# Substitutions in a nanobody designed against a HAD family hydrolase

The target is a HAD family hydrolase from an unclassified Oleiphilus, possibly a single domain of it.

Target sequence: MSEQIRAIIFDLDGTLVSSSLNFDRMRKDVGCPPDEDILAYIDALQGKDKEAANAIVYQHEMADARSVELLPGVESLFEQLSIGALKTAIVTRNSREATRRKLEQVGLQVDTILTRECAPAKPHPGALQQLCREWQLKPSEAVYVGDYLYDLLAAEHANMHSCLYAQDHLPDYAERAGFVCNDYASFFDLLASYIEKK

Starting nanobody, numbered sequentially rather than by an antibody scheme: EVQLVESGGGLVQPGGSLRLSCAASGYSFNYLVFGWYRQAPGKGREFVAAIFGRGGLNYADSVKGRFTISRDNSKNTVYLQMNSLRAEDTAVYYCAAYALGESSSIYWGQGTQVTVSS

Co-folded model of the target and the binder:
């Protein structure tokens, strides 16, 4: 008998909520080169330059938080998770404050939240590994759901099942995911089919 | 509105078996997600088992290997087969359902009593 899925872990932006963050604009505003990871760039700054860069990111995040909406099917997904008593968490590169504001804006309550202050940022597997330790679960008993390459890499590094959430078009990295979901109403049927093949 | 009617509860000796049934109506059965919960005297309601869509399953650790949740789409019924029953399984058992395509409500049955006693 295949192992039972006991937990579903989610990214926030582009997975549970909409986001209007303009990463190209943010990079320009802080002086980060195009195609470079902005958080890593800021992490290497020091003193007043780092403070200013963080303040710029904060302003972008707060503006985004005021405009976020739940993605289609998320409310129904959480009701189904409640029926099944699955453990749930969010793992996000957002700050704690941005995350709180986004969840308040959309009215979503999640019991366990790991923000960028809590663990090394994705694609590092640390947050996922921490959740498995706290829940006393094997990585194979959890699924990480995200919309971006970093989510899939974090799950790979943690030996955890992954789901790519993709509403419109498949990115070139979609083959890295265990399965792809474009409609949360189908999530558990897709998951069951995926686990059945293992 | 979804209506859930449980049956099959009763008195059984330790080590015995029972099968609970939950008949569902008021919505297309194929679009319902089901769970079983139980509540022992003086305790909160606790999760027992769930069946998602085609066959995704979750069981509480205390019942895994002894209980089996299943569904029969031709009879619009969800079952909980309970084997190797123990005194600690004594509780009122509730069927719960969520209707895909509706906003926000979990529906509950009235409950059926299971008593495991010599």
């Amino acid at each position: 008998m295949s192992e039972q899925i006991r937990a579903i872990i989610f990214d926030l932006d582009g997975t549970l909520v909409s986001s209007s963050l303009n990463f190209d604009r943010m990079r320009k505003d802080v002086g980060c080169p195009p195609d470079e990871d902005i958080l890593a760039y800021i992490d290497a700054l020091q003193g007043k330059d780092k403070e200013a860069a963080n303040a710029i990111v904060y302003q972008h995040e707060m503006a985004d938080a005021r405009s976020v909406e739940l993605l289609p099917g998320v409310e129904s997904l959480f009701e189904q998770l409640s029926i099944g008593a699955l453990k749930t968490a969010i793992v996000t590169r957002n700050s704690r404050e941005a995350t709180r504001r986004k969840l308040e804006q959309v009215g979503l309550q999640v019991d366990t939240i790991l923000t960028r202050e809590c663990a090394p940022a994705k694609p590092h597997p640390g947050a996922l590994q921490q959740l498995c330790r706290e829940w006393q679960l094997k990585p194979s008993e959890a699924v990480y759901v995200g919309d971006y390459l970093y989510d899939l890499l974090a799950a790979e590094h943690a030996n955890m099942h992954s789901c790519l959430y993709a509403q419109d078009h498949l990115p070139d990295y979609a083959e890295r995911a265990g399965f792809v979901c474009n409609d949360y109403a189908s999530f558990f049927d897709l998951l069951a089919s995926y686990i059945e093949k293992k | 509105e979804v209506q859930l009617v449980e049956s099959g509860g009763g008195l059984v000796q330790p080590g015995g078996s029972l099968r609970l049934s939950c008949a569902a109506s008021g919505y297309s059965f194929n679009y319902l997600v089901f769970g079983w919960y139980r509540q022992a005297p003086g305790k909160g309601r606790e999760f027992v088992a769930a069946i998602f869509g085609r066959g995704g399953l979750n069981y509480a650790d205390s019942v895994k290997g002894r209980f089996t949740i299943s569904r029969d789409n031709s009879k619009n019924t969800v079952y909980l087969q309970m084997n190797s029953l123990r005194a600690e399984d004594t509780a009122v058992y509730y069927c719960a359902a969520y209707a895909l395509g509706e906003s926000s409500s979990i529906y509950w049955g009235q409950g059926t009593q299971v008593t495991v006693s010599s």

Every structure and outcome here is a computer prediction, and none has been measured in a laboratory.

1. The binder's CDR2 residue Asn58 hydrogen-bonds to the target's Gln4, Arg6 and Gly84 backbone. Nearby, Ala50 grazes target Ile83 and Gly84, and Leu57 grazes target Gln4. Are A50L, L57R and N58A together tolerated without loss of affinity? No, predicted affinity falls, and the mutant has no reliable placement on the target. Alanine cannot make asparagine's side-chain hydrogen bonds, and leucine may crowd position 50, but these effects cannot be separated. The starting design remains the current lead.

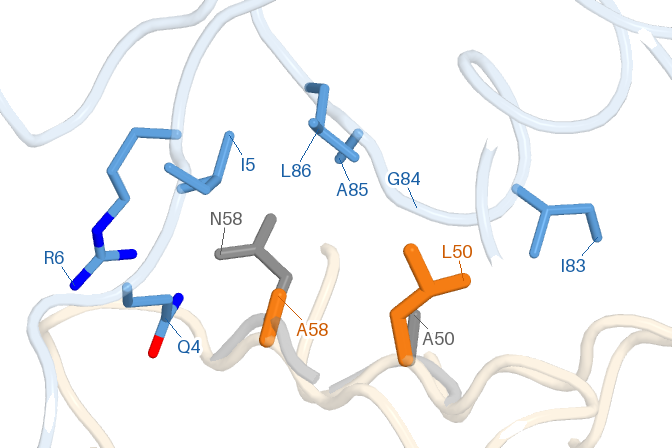
N58A and A50L, overlaid on the earlier pose near target Gln4, Arg6, Ile83 and Gly84, with old side chains gray, new ones orange and target residues blue. In every panel, a dashed line is a polar contact in that particular model; some don't hold up in repeat predictions, and the text doesn't count them.

2. Also in CDR2, Arg54 hydrogen-bonds to target Ser193 and, through its backbone, to target Asp189. How would you rate R54I combined with N58S, which again alters the link to target Gln4, Arg6 and Gly84? Very harmful, by prediction, with no trustworthy complex emerging. Serine may be too short to span asparagine's partners, though the isoleucine could also contribute.

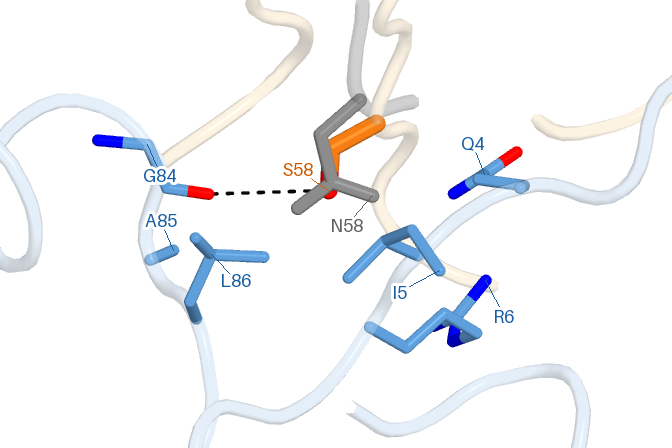
N58S beside target Gln4, Arg6 and Gly84.

3. In CDR3, Tyr98 hydrogen-bonds to target Ser76 and lies along that helix, touching Glu79, Gln80 and Ile83. The binder's Ile106 also meets target Ile83, while its Tyr59 in CDR2 bonds through the backbone to target Gln4 and Arg6. Might Y59D, Y98F and I106F make a weaker binder? Yes, a much weaker one is predicted, and its position is uncertain. Losing the hydroxyl at 98, adding a ring at 106 and introducing a charge at 59 are all possible causes.

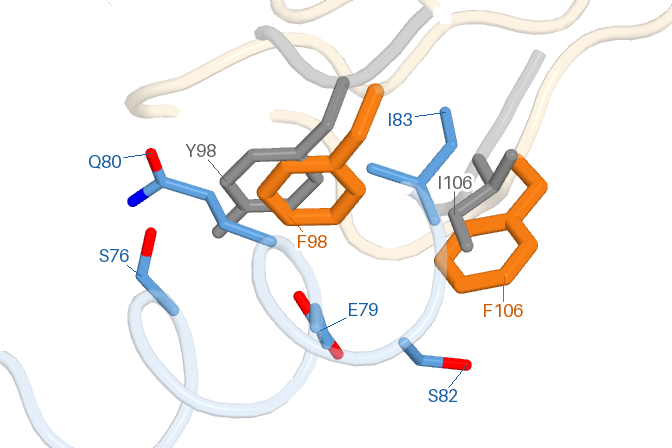
Y98F and I106F beside target Ser76, Glu79, Gln80 and Ile83.

4. Val33 in CDR1 rests against target Gln80, and Tyr59 makes the backbone bonds just described. True or false: V33Q with Y59H changes binding very little. False; modelled binding deteriorates sharply, leaving no dependable pose. Glutamine may be too long and polar for valine's place. Histidine could in principle keep the backbone bonds, so any harm from it would probably be indirect.

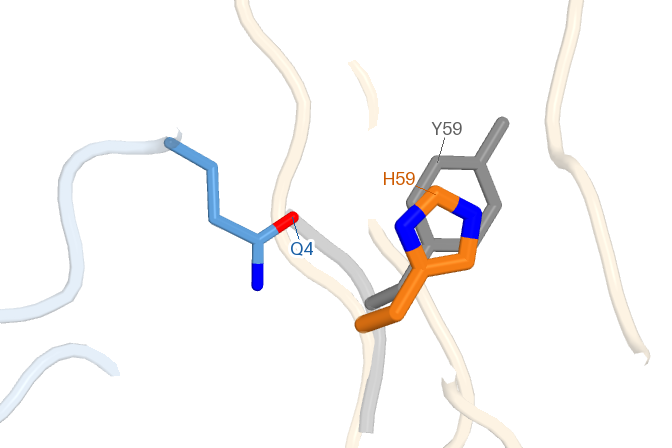
Y59H near target Gln4.

5. Return to the binder's Asn58 and its hydrogen bonds with target Gln4, Arg6 and the Gly84 backbone. Is N58D alone tolerated? No, a large loss of affinity is predicted, and the binder finds no convincing site. Aspartate has nearly the same shape and might seem a good partner for arginine, but it lacks the amide's hydrogen-bond donor. The likely lesson is that this site needs a neutral group that both donates and accepts, which also fits the alanine and serine mutants.

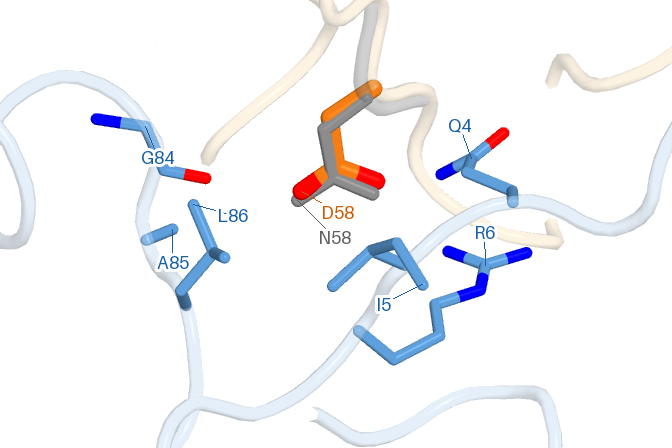
N58D, overlaid on the earlier pose, among target Gln4, Arg6, Gly84 and Ala85.

6. Phe34 in CDR1 brushes target Ile83, Gly53 in CDR2 brushes target Asp189, and Ile106 sits against target Ile83. What is your verdict on F34W, G53P and I106L? Neutral, most likely, in the prediction. Trp34 and Leu106 keep their predecessors' contacts, while Pro53 has no lasting one. The binder's Arg54 trades its backbone bond for packing against target Asp189 and Ala192, the backbone bond to target Gln4 passes from Tyr59 to Leu57, and Leu100 leaves target Gln80. These shifts seem to cancel, and the mutant is not kept.

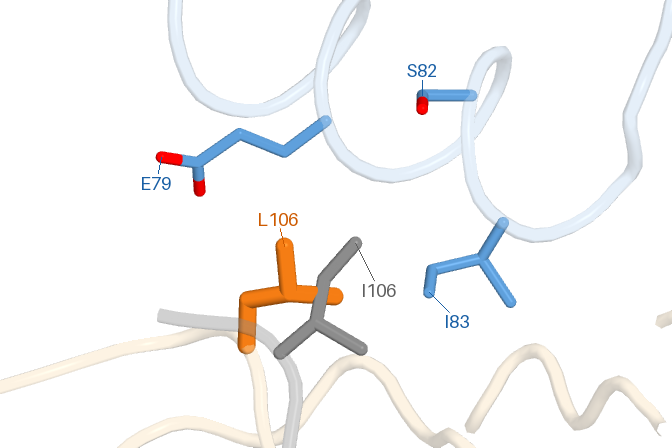
I106L beside target Glu79, Ser82 and Ile83.

7. Phe52 in CDR2 nestles among target Gln80, Gly84, Leu86 and Phe188, while Tyr98 bonds to target Ser76 and covers the adjoining helix. Would F52I with Y98F weaken the binder? Yes, it is predicted to be weaker, and its docking becomes doubtful. Both substitutions look conservative, yet one removes a broad ring from a largely nonpolar patch and the other removes a hydroxyl. Either could account for the decline.

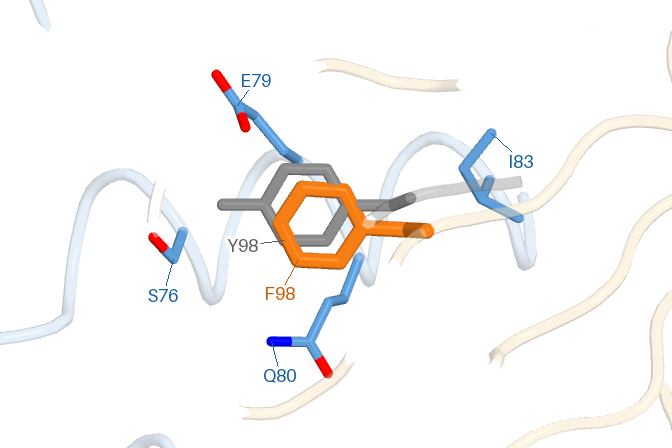
Y98F beside target Ser76, Glu79, Gln80 and Ile83.

8. Leu32 in CDR1 makes no consistent contact with the target. True or false: L32A leaves binding much as it is. False; predicted binding improves greatly. Ala32 now sits against target Gln80, which the binder's Leu100 no longer touches. The binder's Asn58 gains a hydrogen bond to the backbone of target Ala85, and its Arg54 settles against target Asp189. The smaller side chain probably lets CDR1 approach the helix more closely, so even a residue without contacts can shape the fit. This mutant becomes the current lead.

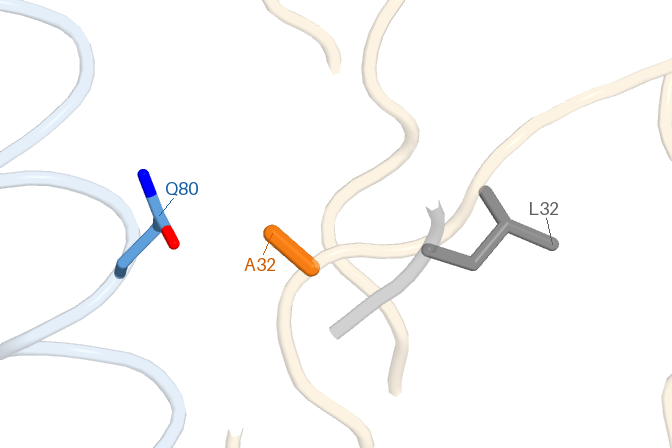
L32A next to target Gln80.

9. In the current lead, Ala50 lies against target Gly84, and the Tyr59 backbone bonds to target Gln4 and Arg6. Can affinity withstand A50I and Y59V? No, the computed loss is severe, with no credible bound arrangement. Alanine facing glycine suggests a close approach with little room for a branched side chain, as the earlier leucine also hints. However, Y59V may share the blame.

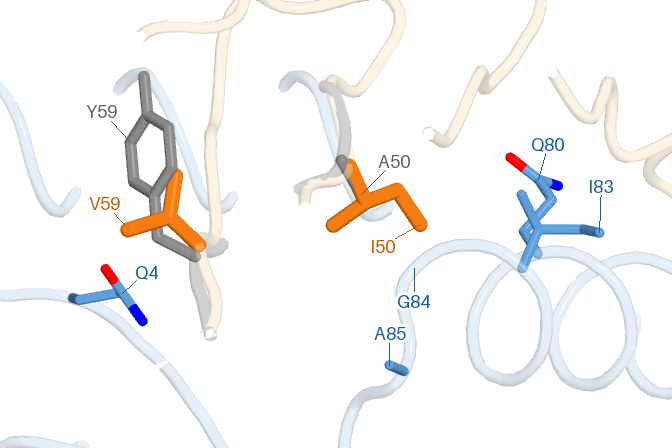
A50I and Y59V, overlaid on the earlier pose, near target Gln4, Ile83, Gly84 and Ala85.

10. Tyr31 in CDR1 has no regular partner on the target. How would you rate Y31F? Most likely neutral for predicted binding. Phe31 also stays clear of the target, so the hydroxyl apparently adds nothing to the interface. The current lead keeps its tyrosine.

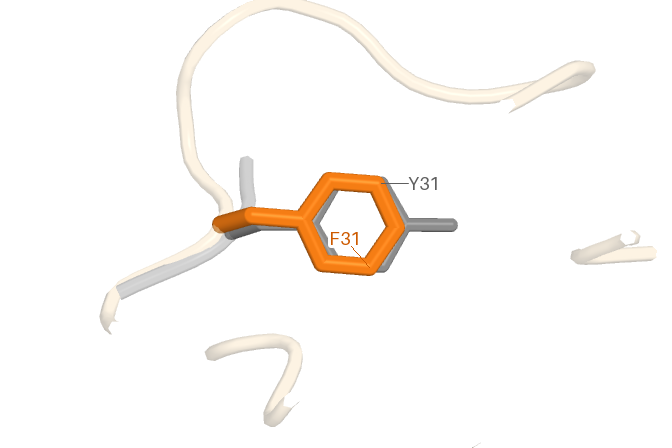
Y31F, with no target residue near enough to draw.

11. The binder's Gly53 only skims target Asp189, and its Ile106 makes a nonpolar contact with target Ile83. Do G53R and I106T make it a weaker binder? Not weaker; stronger, in fact, by prediction. Arg53 forms a salt bridge with target Asp189, while Thr106 keeps the Ile83 contact and hydrogen-bonds to target Glu79. The binder's Tyr37 picks up packing with target Ile83, and Arg54 loses its backbone bond but reaches target Ala192. Its Asn58 leaves target Leu86, and its Lys64 no longer sits near the like-charged target Arg6. Each new side chain complements an acidic residue, a plausible source of the gain, though neither is tested alone. Both enter the current lead.

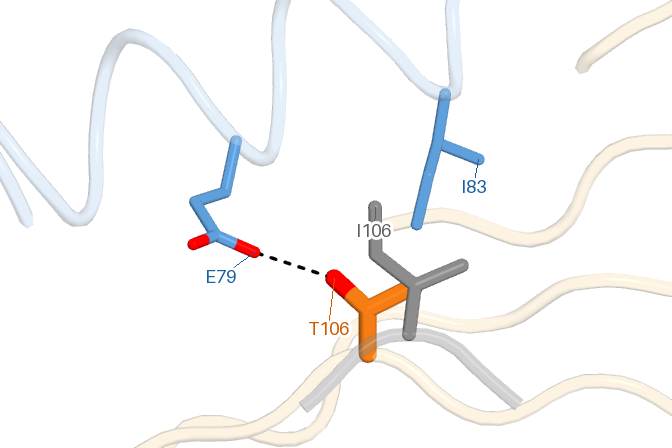
I106T beside target Glu79 and Ile83.

12. The binder's Phe52 now touches target Gly84, Leu86 and Phe188. In CDR3, Ala97 grazes target Ile83, and Tyr98 bonds to target Ser76 while covering Glu79 and Gln80. True or false: F52N, A97W and Y98N make little difference. False; binding is expected to deteriorate badly, and no pose can be trusted. Two contacting rings give way to small polar groups while a bulky ring arrives at 97, so lost packing and crowding are both plausible.

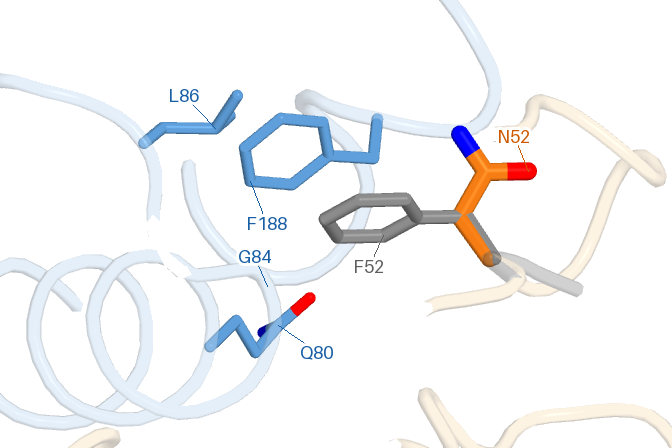
F52N, overlaid on the earlier pose, among target Gln80, Gly84, Leu86 and Phe188.

13. Gly35 in CDR1 lightly touches target Ile83, and Leu57 lightly touches target Gln4. Are G35P and L57W tolerated? No, predicted affinity drops steeply. Pro35 presses against target Ile83, and Trp57 against target Ser2 and Gln4. The binder's Asn58 regains target Leu86, and its Tyr98 bonds to target Glu79. But its framework residue Tyr37 loses the bond to the target's Ser82 backbone, and Ala50 and Phe52 both leave target Gly84. The new contacts appear to come at the expense of the central fit, perhaps because proline distorts the strand or takes up too much room.

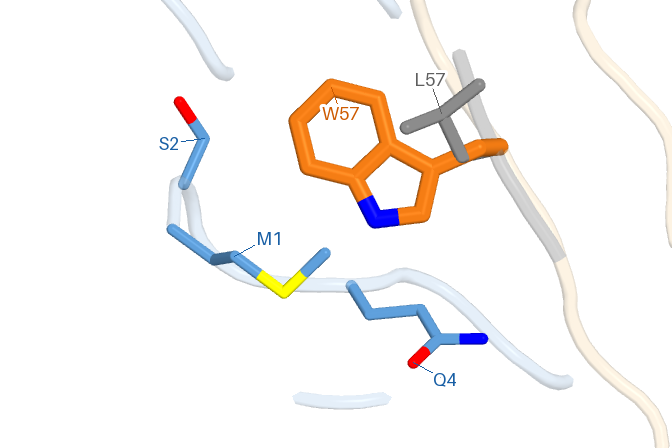
L57W beside target Met1, Ser2 and Gln4.

14. Consider the binder's Gly35 by itself, with its faint contact to target Ile83. How would you rate G35M? Very harmful, according to the prediction, which no longer places the binder with any certainty. Methionine might seem a natural partner for isoleucine, but glycine probably supplies the space into which the target's side chain fits. A light contact need not mean there is room to fill.

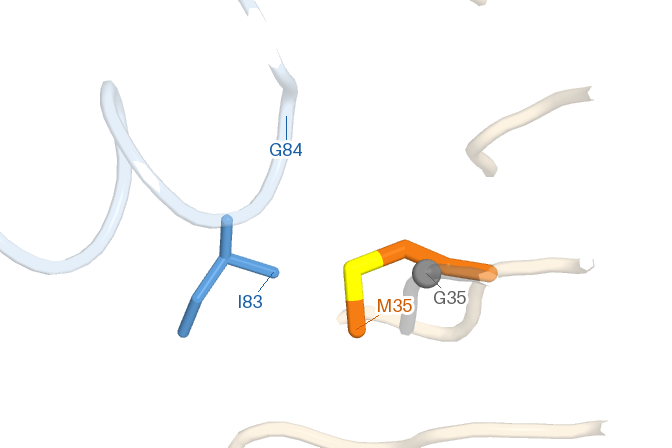
G35M near target Ile83 and Gly84.

15. In the current lead, Arg54 lies against target Asp189 and Ala192, hydrogen-bonds to Ser193 and forms a salt bridge with Glu196. Would R54G give a weaker binder? Not weaker, just about equivalent in the model. Gly54 makes a backbone hydrogen bond to target Asp189, and the binder's Asn58 again touches target Leu86. The arginine's interactions may be too exposed to be worth much, or the new contacts may compensate. This also casts suspicion on N58S in the second mutant. Arg54 stays in the current lead.

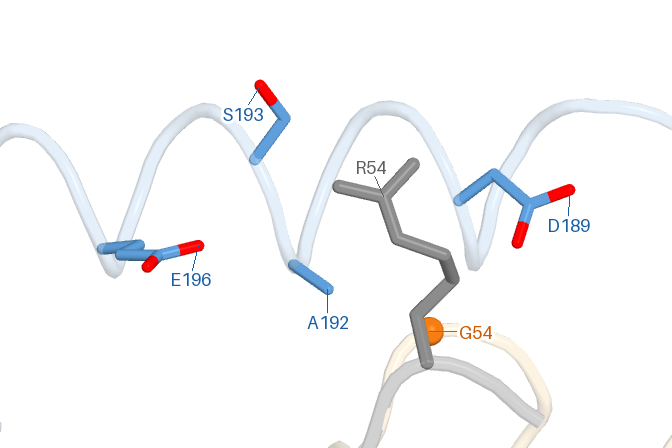
R54G beside target Asp189, Ala192, Ser193 and Glu196.

16. Neither Phe29 in CDR1 nor Gly56 in CDR2 has a stable target contact, and Leu57 just reaches target Gln4. True or false: F29G, G56L and L57T hardly change binding. False; computed binding improves. Leu56 lies against Leu191, Ala192 and Ile195 on a target helix, Thr57 skims target Gln4 and Ile5, and Gly29 remains out of contact. The binder's Asn58 recovers target Leu86, while its Tyr37 loses packing with target Ile83. Covering a nonpolar patch with leucine is the most evident explanation, though its share is not isolated. All three substitutions join the current lead.

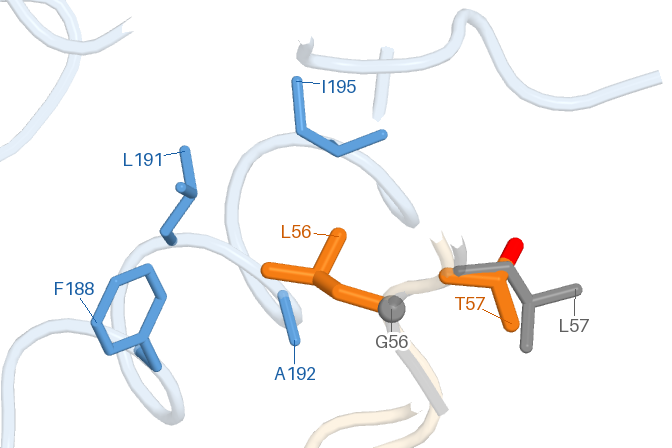
G56L and L57T, with target Phe188, Leu191, Ala192 and Ile195.

17. The binder's Gly35 still borders target Ile83, and its Phe52 sits among target Gln80, Gly84, Leu86 and Phe188. Does affinity hold with G35S and F52E? No, it is predicted to fall heavily, and the complex becomes uncertain. Glutamate brings a charge to a largely nonpolar patch, and even serine may crowd position 35. The pair does not reveal which matters more.

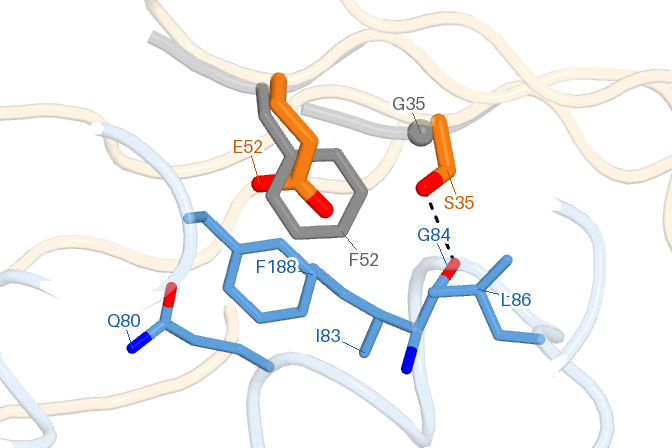
F52E and G35S near target Gln80, Ile83, Gly84, Leu86 and Phe188.

The best design overall is the sixteenth mutant, which carries F29G, L32A, G53R, G56L, L57T and I106T. Its modelled interface is confident, and it is predicted to bind far better than the starting nanobody.

Final sequence: EVQLVESGGGLVQPGGSLRLSCAASGYSGNYAVFGWYRQAPGKGREFVAAIFRRGLTNYADSVKGRFTISRDNSKNTVYLQMNSLRAEDTAVYYCAAYALGESSSTYWGQGTQVTVSS

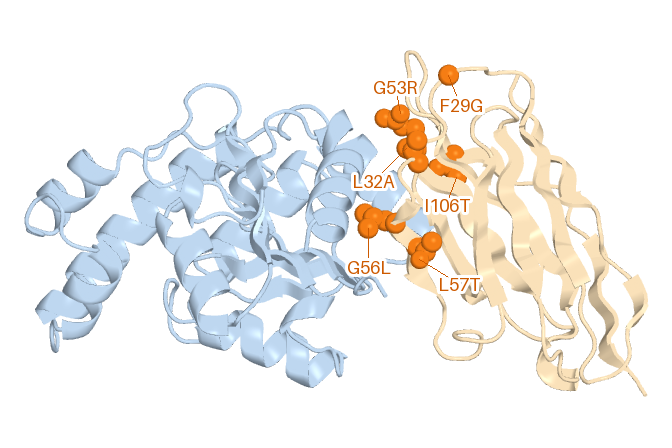
The whole final complex, with the target pale blue, the binder pale orange and the side chains that differ from the start as orange spheres.

What, then, does this target want? The predictions favor a close fit around its stretch from Ser76 to Leu86, with small binder residues at the center. The evidence is clearest for alanine rather than leucine at 32 and for glycine at 35, and suggestive for alanine at 50. Around them, the binder's Val33 and Ala96 meet target Ile83, Tyr37 bonds to the target's Ser82 and Ile83 backbone, and Phe47 covers target Gly84 and Ala85. Aromatic rings appear preferred at binder position 52, facing target Leu86 and Phe188, and at 98, whose tyrosine bonds to target Ser76, although neither is substituted alone.

On one flank, the predictions favor asparagine at binder position 58, linking target Gln4 and Arg6 with the Gly84 and Ala85 backbone, while the binder's Asp61 pairs with target Arg6. Elsewhere they favor, as parts of combined changes, a positive charge at 53 for target Asp189, a small hydroxyl-bearing side chain at 106 for target Glu79, and a nonpolar one at 56 for target Leu191, Ala192 and Ile195. Binder positions 31 and 54 tolerate the single substitutions tried. The predictions argue most directly against bulk at 35 and aspartate at 58, and more tentatively against enlarging Ala50, replacing Tyr59, or giving up Phe52 or Tyr98.